# Designing a nanobody against an ArnR1-like winged helix-turn-helix protein

The target is an ArnR1-like winged helix-turn-helix domain-containing protein, possibly just one domain of it. The site combines a helix near the N-terminus, a short segment further along the chain, and the last helix with its trailing loop.

Target sequence: MLLTEFEKTILLSLFILAKGSTRRSVKLELLLSKFPIRHRKMVKQYLEGLVKGGYLSRKGDSFSINNDALKVISNYLVKGPRARL

Starting nanobody: QVQLQESGGGLVQAGGSLRLSCAASGSTSSMLIAGWYRQAPGKQRELVAVIAGGVTYYADSVKGRFTISRDNAKNTVYLQMDSLRPEDTAVYYCNAFLEGRSGRDYWGQGTQVTVSS

Computed backbone of the complex, before any changes:
């Protein structure tokens, strides 16, 4: 299943804020502070889907990335999205 | 039609600085993820820096020397390159995901950066 561009943005943002750790949680308010105000409602909605989709673990108002999210992020960071063609 | 346009490349002596720019045209959609990649002759393309949701990530080889930034009003991403070294010589490519574009990313044509001793 392909993630939307917005979902990938959220995963990458969480990865960076967690300094690459699956064991470090990121508070919702910190994540939201990195997005324009007009996007914050949408970020909250996508976070719920990413938890249900098995990419994030939630504890209260904090989120951590898991190994499935790392696979998405690692492929992006190593090679980038596929080249045009 | 959406296009990314890099500028700011050129020839510079080691220790010098360059600032690359990448502007999106043909769309008013925001850049959600934007980044810079580079490819030297005979090597695979590698990540240099990425900015997403206001956070930045750098390859270890450029950390502390390069700074990625974004101007959302101009829909433009920048790469400030300081303390340049001959090994930074490469074609630099801009990459971006735009809001509302069916998961497709876009690539620029590339700009040559050449660092001489």
């Amino acid at each position: 299943m392909l993630l939307t561009e917005f979902e990938k943005t959220i995963l990458l943002s969480l990865f960076i804020l967690a300094k690459g750790s699956t064991r470090r949680s990121v508070k919702l308010e910190l994540l939201l502070s990195k997005f324009p105000i007009r996007h914050r409602k949408m970020v909250k909605q996508y976070l719920e889907g990413l938890v249900k989709g098995g990419y994030l673990s939630r504890k209260g108002d904090s989120f951590s990335i898991n190994n499935d999210a790392l696979k998405v992020i690692s492929n992006y960071l190593v090679k980038g999205p596929r080249a045009r063609l | 039609q959406v296009q990314l346009q890099e500028s700011g490349g050129g020839l510079v002596q080691a220790g010098g600085s360059l600032r690359l720019s990448c502007a999106a045209s043909g769309s008013t959609s925001s850049m959600l993820i934007a980044g810079w990649y580079r490819q030297a002759p005979g090597k695979q393309r590698e990540l240099v820096a990425v900015i997403a949701g206001g956070v930045t990530y750098y390859a270890d080889s450029v950390k502390g020397r390069f700074t990625i930034s974004r101007d959302n009003a101009k829909n433009t991403v920048y790469l400030q390159m300081d303390s340049l070294r001959p090994e930074d010589t490469a074609v630099y490519y801009c990459n971006a995901f735009l809001e509302g574009r069916s998961g497709r990313d876009y690539w620029g044509q590339g700009t040559q950066v050449t660092v001489s001793s």

Residues are numbered sequentially along each chain, without an antibody numbering scheme. All structures and binding effects here are computed, not measured.

## Step 1: Position 53

With alanine in place of Gly53 in CDR2, modeling suggests that the binder gains affinity. Glycine only grazes the target's Thr9, Ser13, Lys34 and Phe35, whereas the new methyl group rests against Phe35. That hydrophobic contact seems to outweigh losing binder Val50's contact with target Tyr76 and binder Ala52's backbone hydrogen bond to target Ser13. The replacement is kept.

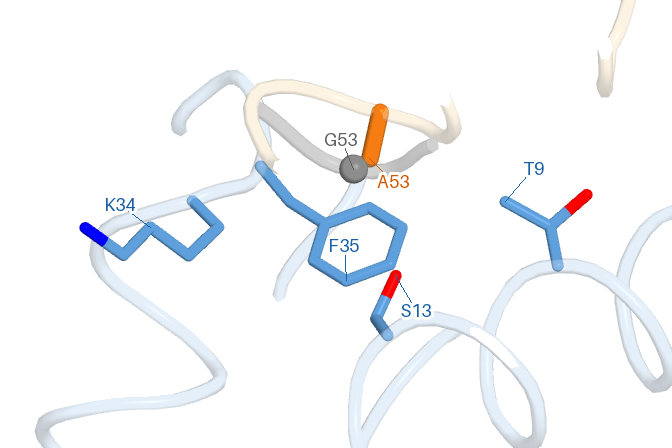
Alanine in place of Gly53 near target Thr9, Ser13, Lys34 and Phe35, with the old side chain gray, the new one orange and target residues blue. These views use one predicted model apiece and draw its polar contacts as dashes; some don't hold up in repeat predictions, and the text doesn't count them.

## Step 2: Position 53

The variant with phenylalanine in place of Ala53 is predicted to be affinity-enhancing. The ring keeps the contact with target Phe35 and also reaches Thr9, Pro36 and His39, although binder Ala52 loses touch with target Leu12. A broad aromatic face probably suits these ring-shaped neighbors, covering surface that a methyl leaves exposed. Phe53 carries forward.

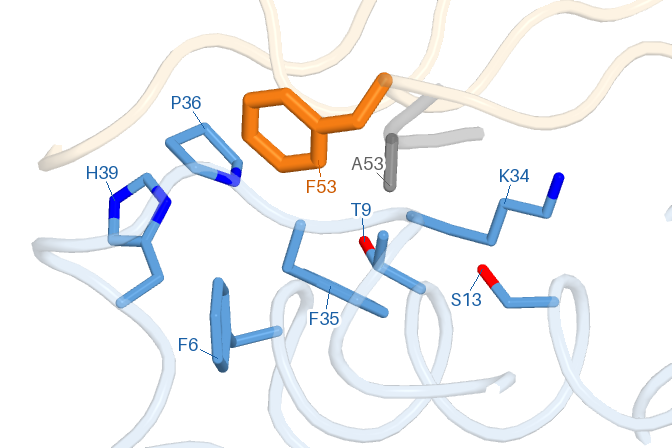
Phenylalanine in place of Ala53, with target Thr9, Phe35, Pro36 and His39.

## Step 3: Positions 54 and 97

With serine in place of Gly54 and leucine in place of Phe97, affinity is estimated to be far higher than that of the best design so far. Serine hydrogen-bonds to the backbone of target Lys34, which glycine bound through its main chain. In CDR3, Leu97 keeps the contact with target Glu5 and trades Pro81 for Lys8.

Elsewhere, binder Leu32 meets target Thr9, binder Tyr37 settles against target Tyr76, and binder Leu47 forms a backbone hydrogen bond with target Val78. The whole nanobody may be seating better, though neither replacement can take sole credit. Both are kept.

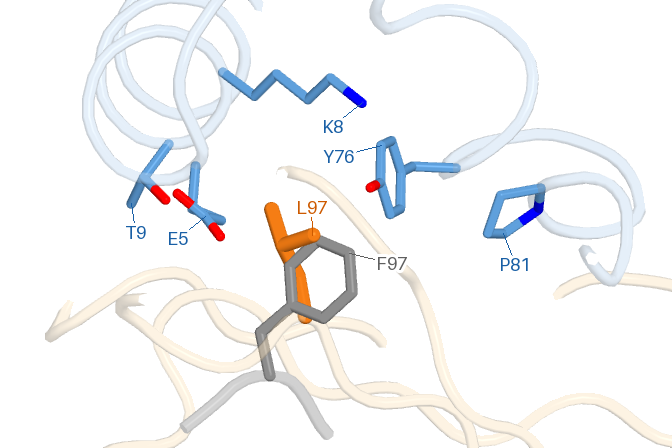
Leucine in place of Phe97, with target Glu5, Lys8, Tyr76 and Pro81.

## Step 4: Positions 32 and 100

With arginine in place of Leu32 and glutamine in place of Gly100, predicted binding falls sharply. Leu32, in CDR1, lies against target Glu5, Phe6 and Thr9, while the backbone of Gly100, in CDR3, hydrogen-bonds to Glu5. The variant has no reliable modeled pose, so its contacts and the responsible replacement are unknown. Both are dropped.

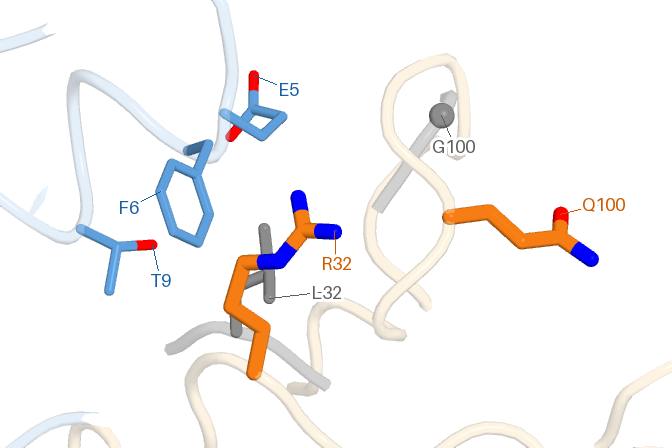
Arginine in place of Leu32 and glutamine in place of Gly100, with target Glu5, Phe6 and Thr9.

## Step 5: Position 33

For modeled binding, threonine in place of Ile33 is strongly detrimental. This CDR1 isoleucine touches target Thr9, Leu12 and Tyr76. Threonine adds a hydrogen bond to Tyr76 but no longer reaches Leu12, and the binder's Tyr37 and Leu47 lose some of their hold on the target. The new polar bond apparently cannot make up for the lost hydrophobic bulk, so Ile33 stays.

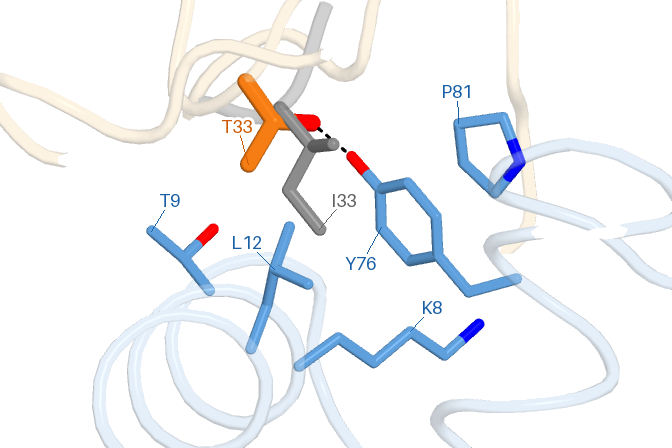
Threonine in place of Ile33, with target Thr9, Leu12 and Tyr76.

## Step 6: Positions 32 and 102

Modeling suggests that, with glutamine in place of Leu32 and tyrosine in place of Ser102, the binder loses much of its affinity. The changes affect Leu32's nonpolar contacts and a CDR3 residue whose backbone hydrogen-bonds to target Glu5. No trustworthy pose emerges to show which matters more, and neither is kept.

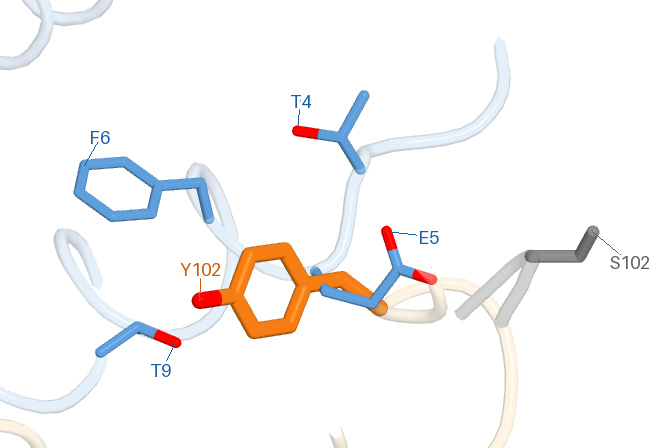
Tyrosine in place of Ser102, overlaid on the earlier design's pose, with target Thr4, Glu5, Phe6 and Thr9.

## Step 7: Positions 97 and 102

The variant with phenylalanine in place of Leu97 and tryptophan in place of Ser102 is predicted to be strongly affinity-lowering. Phe97 touches target Glu5, Tyr76 and Pro81 but leaves Lys8. Trp102 loses serine's backbone bond to Glu5 and finds no stable partner.

The contacts that binder Leu32, Tyr37 and Leu47 gained in step 3 also disappear. That hints that leucine at 97 allows better seating, but the tryptophan could equally be responsible. Both replacements are dropped.

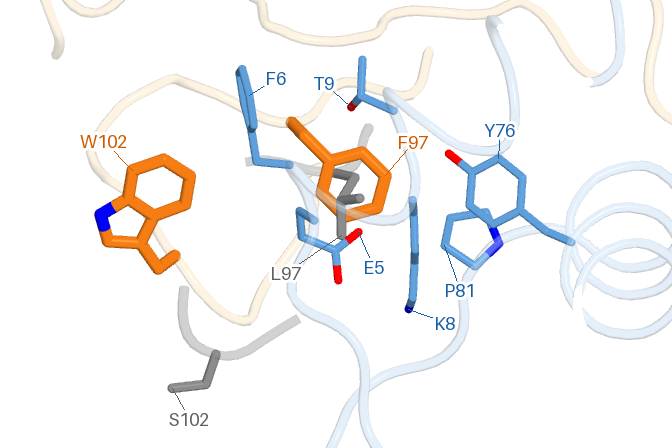
Phenylalanine in place of Leu97 and tryptophan in place of Ser102, with target Glu5, Lys8, Tyr76 and Pro81.

## Step 8: Position 98

With glutamate in place of Leu98, affinity is estimated to be far below that of the best design so far. Either side chain merely brushes target Glu5, so direct contacts don't explain the drop. Binder Leu32 loses target Thr9, and binder Tyr37 loses target Tyr76 and Lys79, suggesting an indirect effect, perhaps through the shape of CDR3. Leu98 stays.

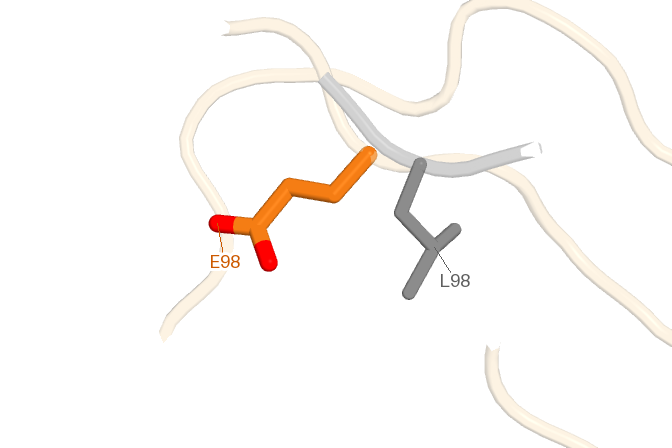
Glutamate in place of Leu98, with no target residue close enough to draw.

## Step 9: Position 32

With histidine in place of Leu32, computed binding stays about level. Histidine preserves the contacts with target Glu5, Phe6 and Thr9 and adds hydrogen bonds to Glu5, so a polar ring can serve here. Binder Ile33 and Ala52 gain contacts, while Phe53 loses target Thr9 and Gly103 loses its bond to Glu5. The gains and losses seem to cancel, and Leu32 is retained.

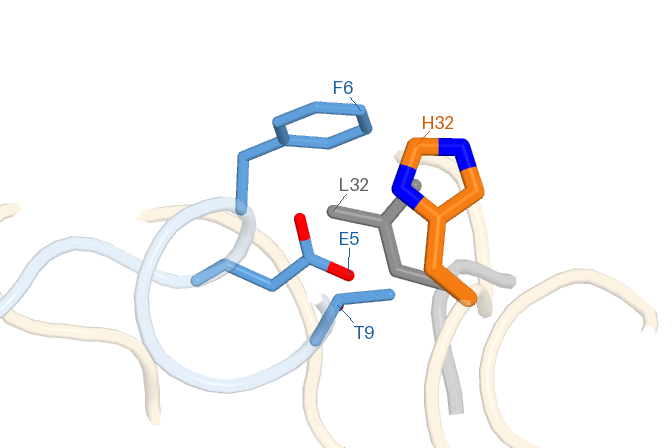
Histidine in place of Leu32, with target Glu5, Phe6 and Thr9.

## Step 10: Position 102

For predicted binding, aspartate in place of Ser102 is roughly neutral. The backbone hydrogen bond to target Glu5 fades to a glancing contact. That bond therefore looks dispensable, possibly because neighboring CDR3 residues also hold Glu5, and its loss alone is unlikely to explain step 7. Ser102 stays.

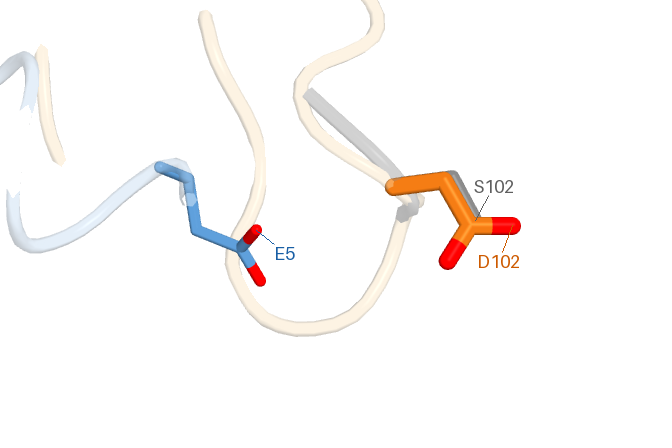
Aspartate in place of Ser102, with target Glu5.

## Step 11: Position 54

Modeling suggests that, with glutamine in place of Ser54, the binder retains about the same affinity. Glutamine lies against target Lys34 and forms a backbone-to-backbone hydrogen bond with it. Like glycine and serine, it engages the Lys34 main chain, which may matter more than side-chain length. Ser54 is retained.

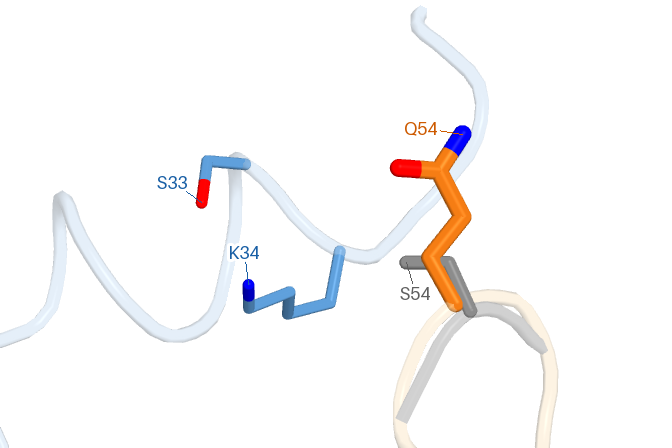
Glutamine in place of Ser54, with target Ser33 and Lys34.

## Step 12: Positions 98 and 100

The variant with asparagine in place of Leu98 and aspartate in place of Gly100 is predicted to be strongly affinity-lowering. Position 98 remains on the fringe, while Asp100 loses glycine's backbone bond to target Glu5, perhaps repelled by the like charge. Binder Tyr37 loses target Tyr76 and Lys79, and binder Arg45 loses its bond to the Lys79 backbone. New contacts with target Phe15 and Arg82 don't appear to compensate. Either replacement could be responsible, and both are dropped.

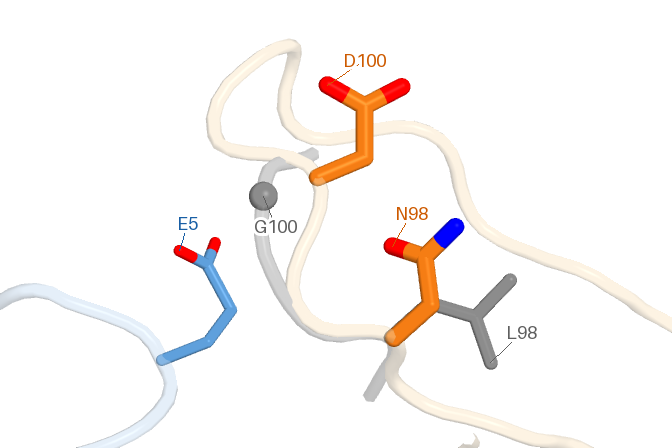
Aspartate in place of Gly100 and asparagine in place of Leu98, with target Glu5.

## Step 13: Positions 100 and 103

With serine in place of Gly100 and leucine in place of Gly103, affinity is estimated to be far lower than that of the best design so far. Both glycines make backbone hydrogen bonds to target Glu5, and Gly103 also bonds to Lys8. Glycine permits turns that other residues resist, so the loop may be distorted, but without a dependable pose that is a guess. Both glycines stay.

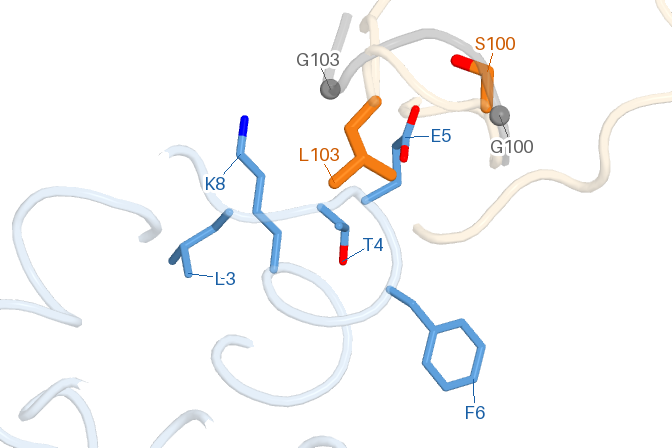
Leucine in place of Gly103 and serine in place of Gly100, overlaid on the earlier design's pose, with target Leu3, Thr4, Glu5 and Lys8.

## Step 14: Position 103

With glutamine in place of Gly103, modeled binding stays about level. The backbone bond to target Glu5 survives, while the one to Lys8 goes. Glutamine lies along target Leu2 through Glu5 and hydrogen-bonds to the Leu3 backbone. So this position has room for a side chain, which turns some suspicion for step 13 toward position 100. With no clear gain, Gly103 remains.

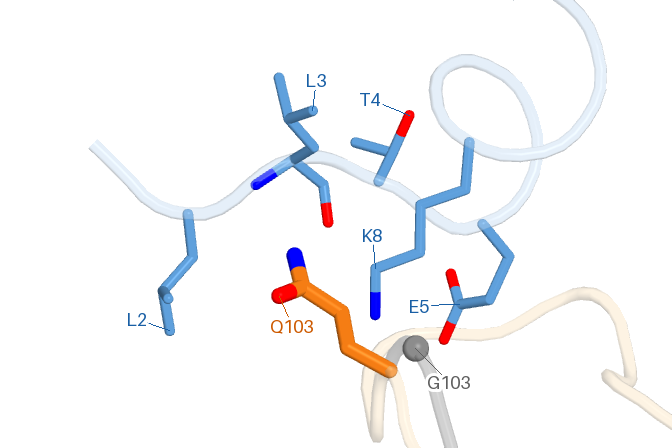
Glutamine in place of Gly103, with target Leu2, Leu3, Thr4, Glu5 and Lys8.

## Step 15: Position 105

For predicted binding, leucine in place of Asp105 is strongly detrimental. This CDR3 aspartate hydrogen-bonds to target Tyr76 and touches both it and Pro81, while leucine keeps only a nonpolar contact with Tyr76. Binder Tyr37 and Arg45 also lose contacts, as in step 12, although binder Leu47 gains packing against target Val78. The hydrophobic side chain may shift the target's C-terminal stretch against the framework. Asp105 stays.

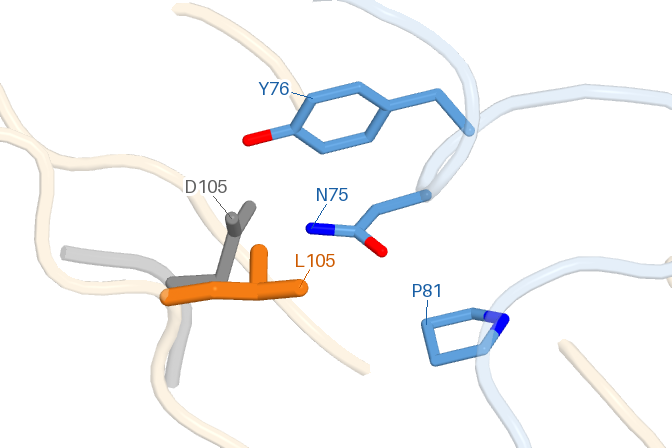
Leucine in place of Asp105, with target Asn75, Tyr76 and Pro81.

## Step 16: Positions 104 and 105

Modeling suggests that, with isoleucine in place of Arg104 and serine in place of Asp105, the binder roughly retains its affinity. Ile104 rests against target Arg84, which arginine only skims. Ser105 gives up the Tyr76 hydrogen bond and makes only faint contacts, while binder Glu99 gains target Phe6 and Ser54 adds a backbone bond to target Lys34.

The Tyr76 bond is thus not essential in this combination. Either a small polar residue fits better than leucine, or the new contacts compensate. Neither replacement is kept.

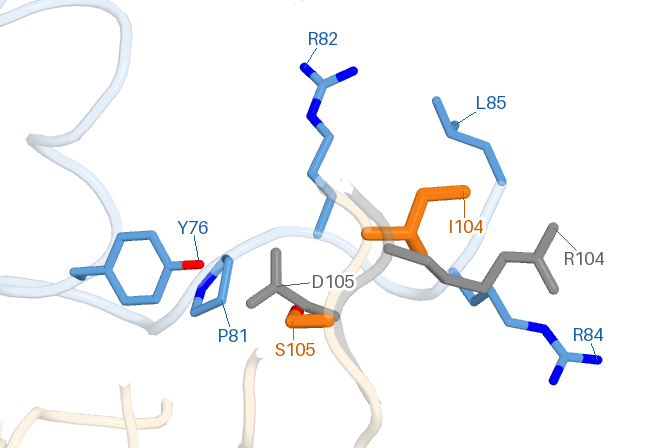
Serine in place of Asp105 and isoleucine in place of Arg104, with target Tyr76, Pro81, Arg82 and Arg84.

## Step 17: Position 54

The variant with proline in place of Ser54 is predicted to be strongly affinity-lowering. Proline touches target Lys34 but, having neither a backbone NH nor a hydroxyl, cannot donate a hydrogen bond to it. Its rigid ring may also reshape CDR2: binder Phe53 loses target Phe6 and Thr9, while Ala52 regains Leu12 and Ser13. Ser54 stays.

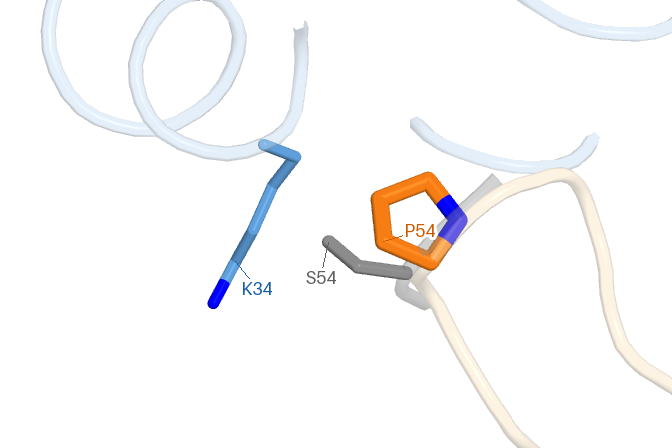
Proline in place of Ser54, with target Lys34.

## The resulting design

The best design overall comes from step 3 and differs from the start by Phe53, Ser54 and Leu97. It is predicted to bind far better than the starting nanobody, with a confidently modeled interface.

Final sequence: QVQLQESGGGLVQAGGSLRLSCAASGSTSSMLIAGWYRQAPGKQRELVAVIAFSVTYYADSVKGRFTISRDNAKNTVYLQMDSLRPEDTAVYYCNALLEGRSGRDYWGQGTQVTVSS

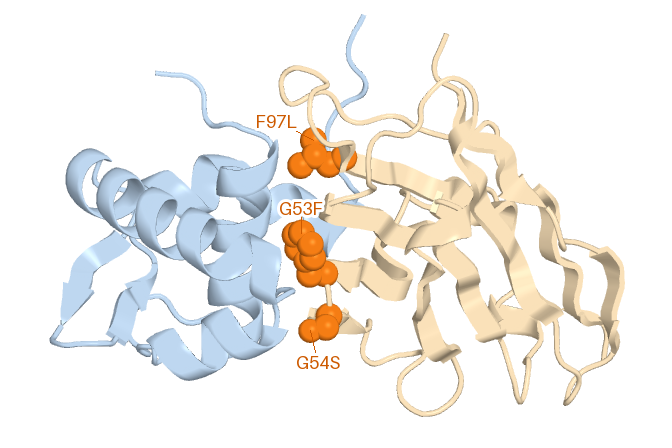
The final complex, with the target pale blue, the binder pale orange and side chains that differ from the start as orange spheres.

## What this target wants from a binder

The predictions favor an aromatic residue at binder position 53, covering target Phe35, Pro36 and His39, followed at 54 by a residue that can hydrogen-bond to the target's Lys34 backbone, such as serine or glutamine. Along the target's first helix, they favor hydrophobic isoleucine at 33 and leucine or histidine at 32. Leucine at 97 belongs to the best combination, though it is never tested alone.

The backbone of binder residues 100 to 103 holds target Glu5. Framework residues Tyr37, Arg45, Leu47 and Trp107 hold the stretch from target Tyr76 to Ala83, and several large predicted losses coincide with that grip loosening. Binder Val55 and Tyr57, never varied, cover target Ile16 and its neighbors.

The predictions argue against threonine at 33, proline at 54, glutamate at 98 and leucine at 105. Replacing Gly100 or putting a large aromatic at 102 also looks risky, though that evidence comes only from paired replacements. Extra hydrogen bonds do not by themselves raise computed affinity, so preserving the existing packing comes first.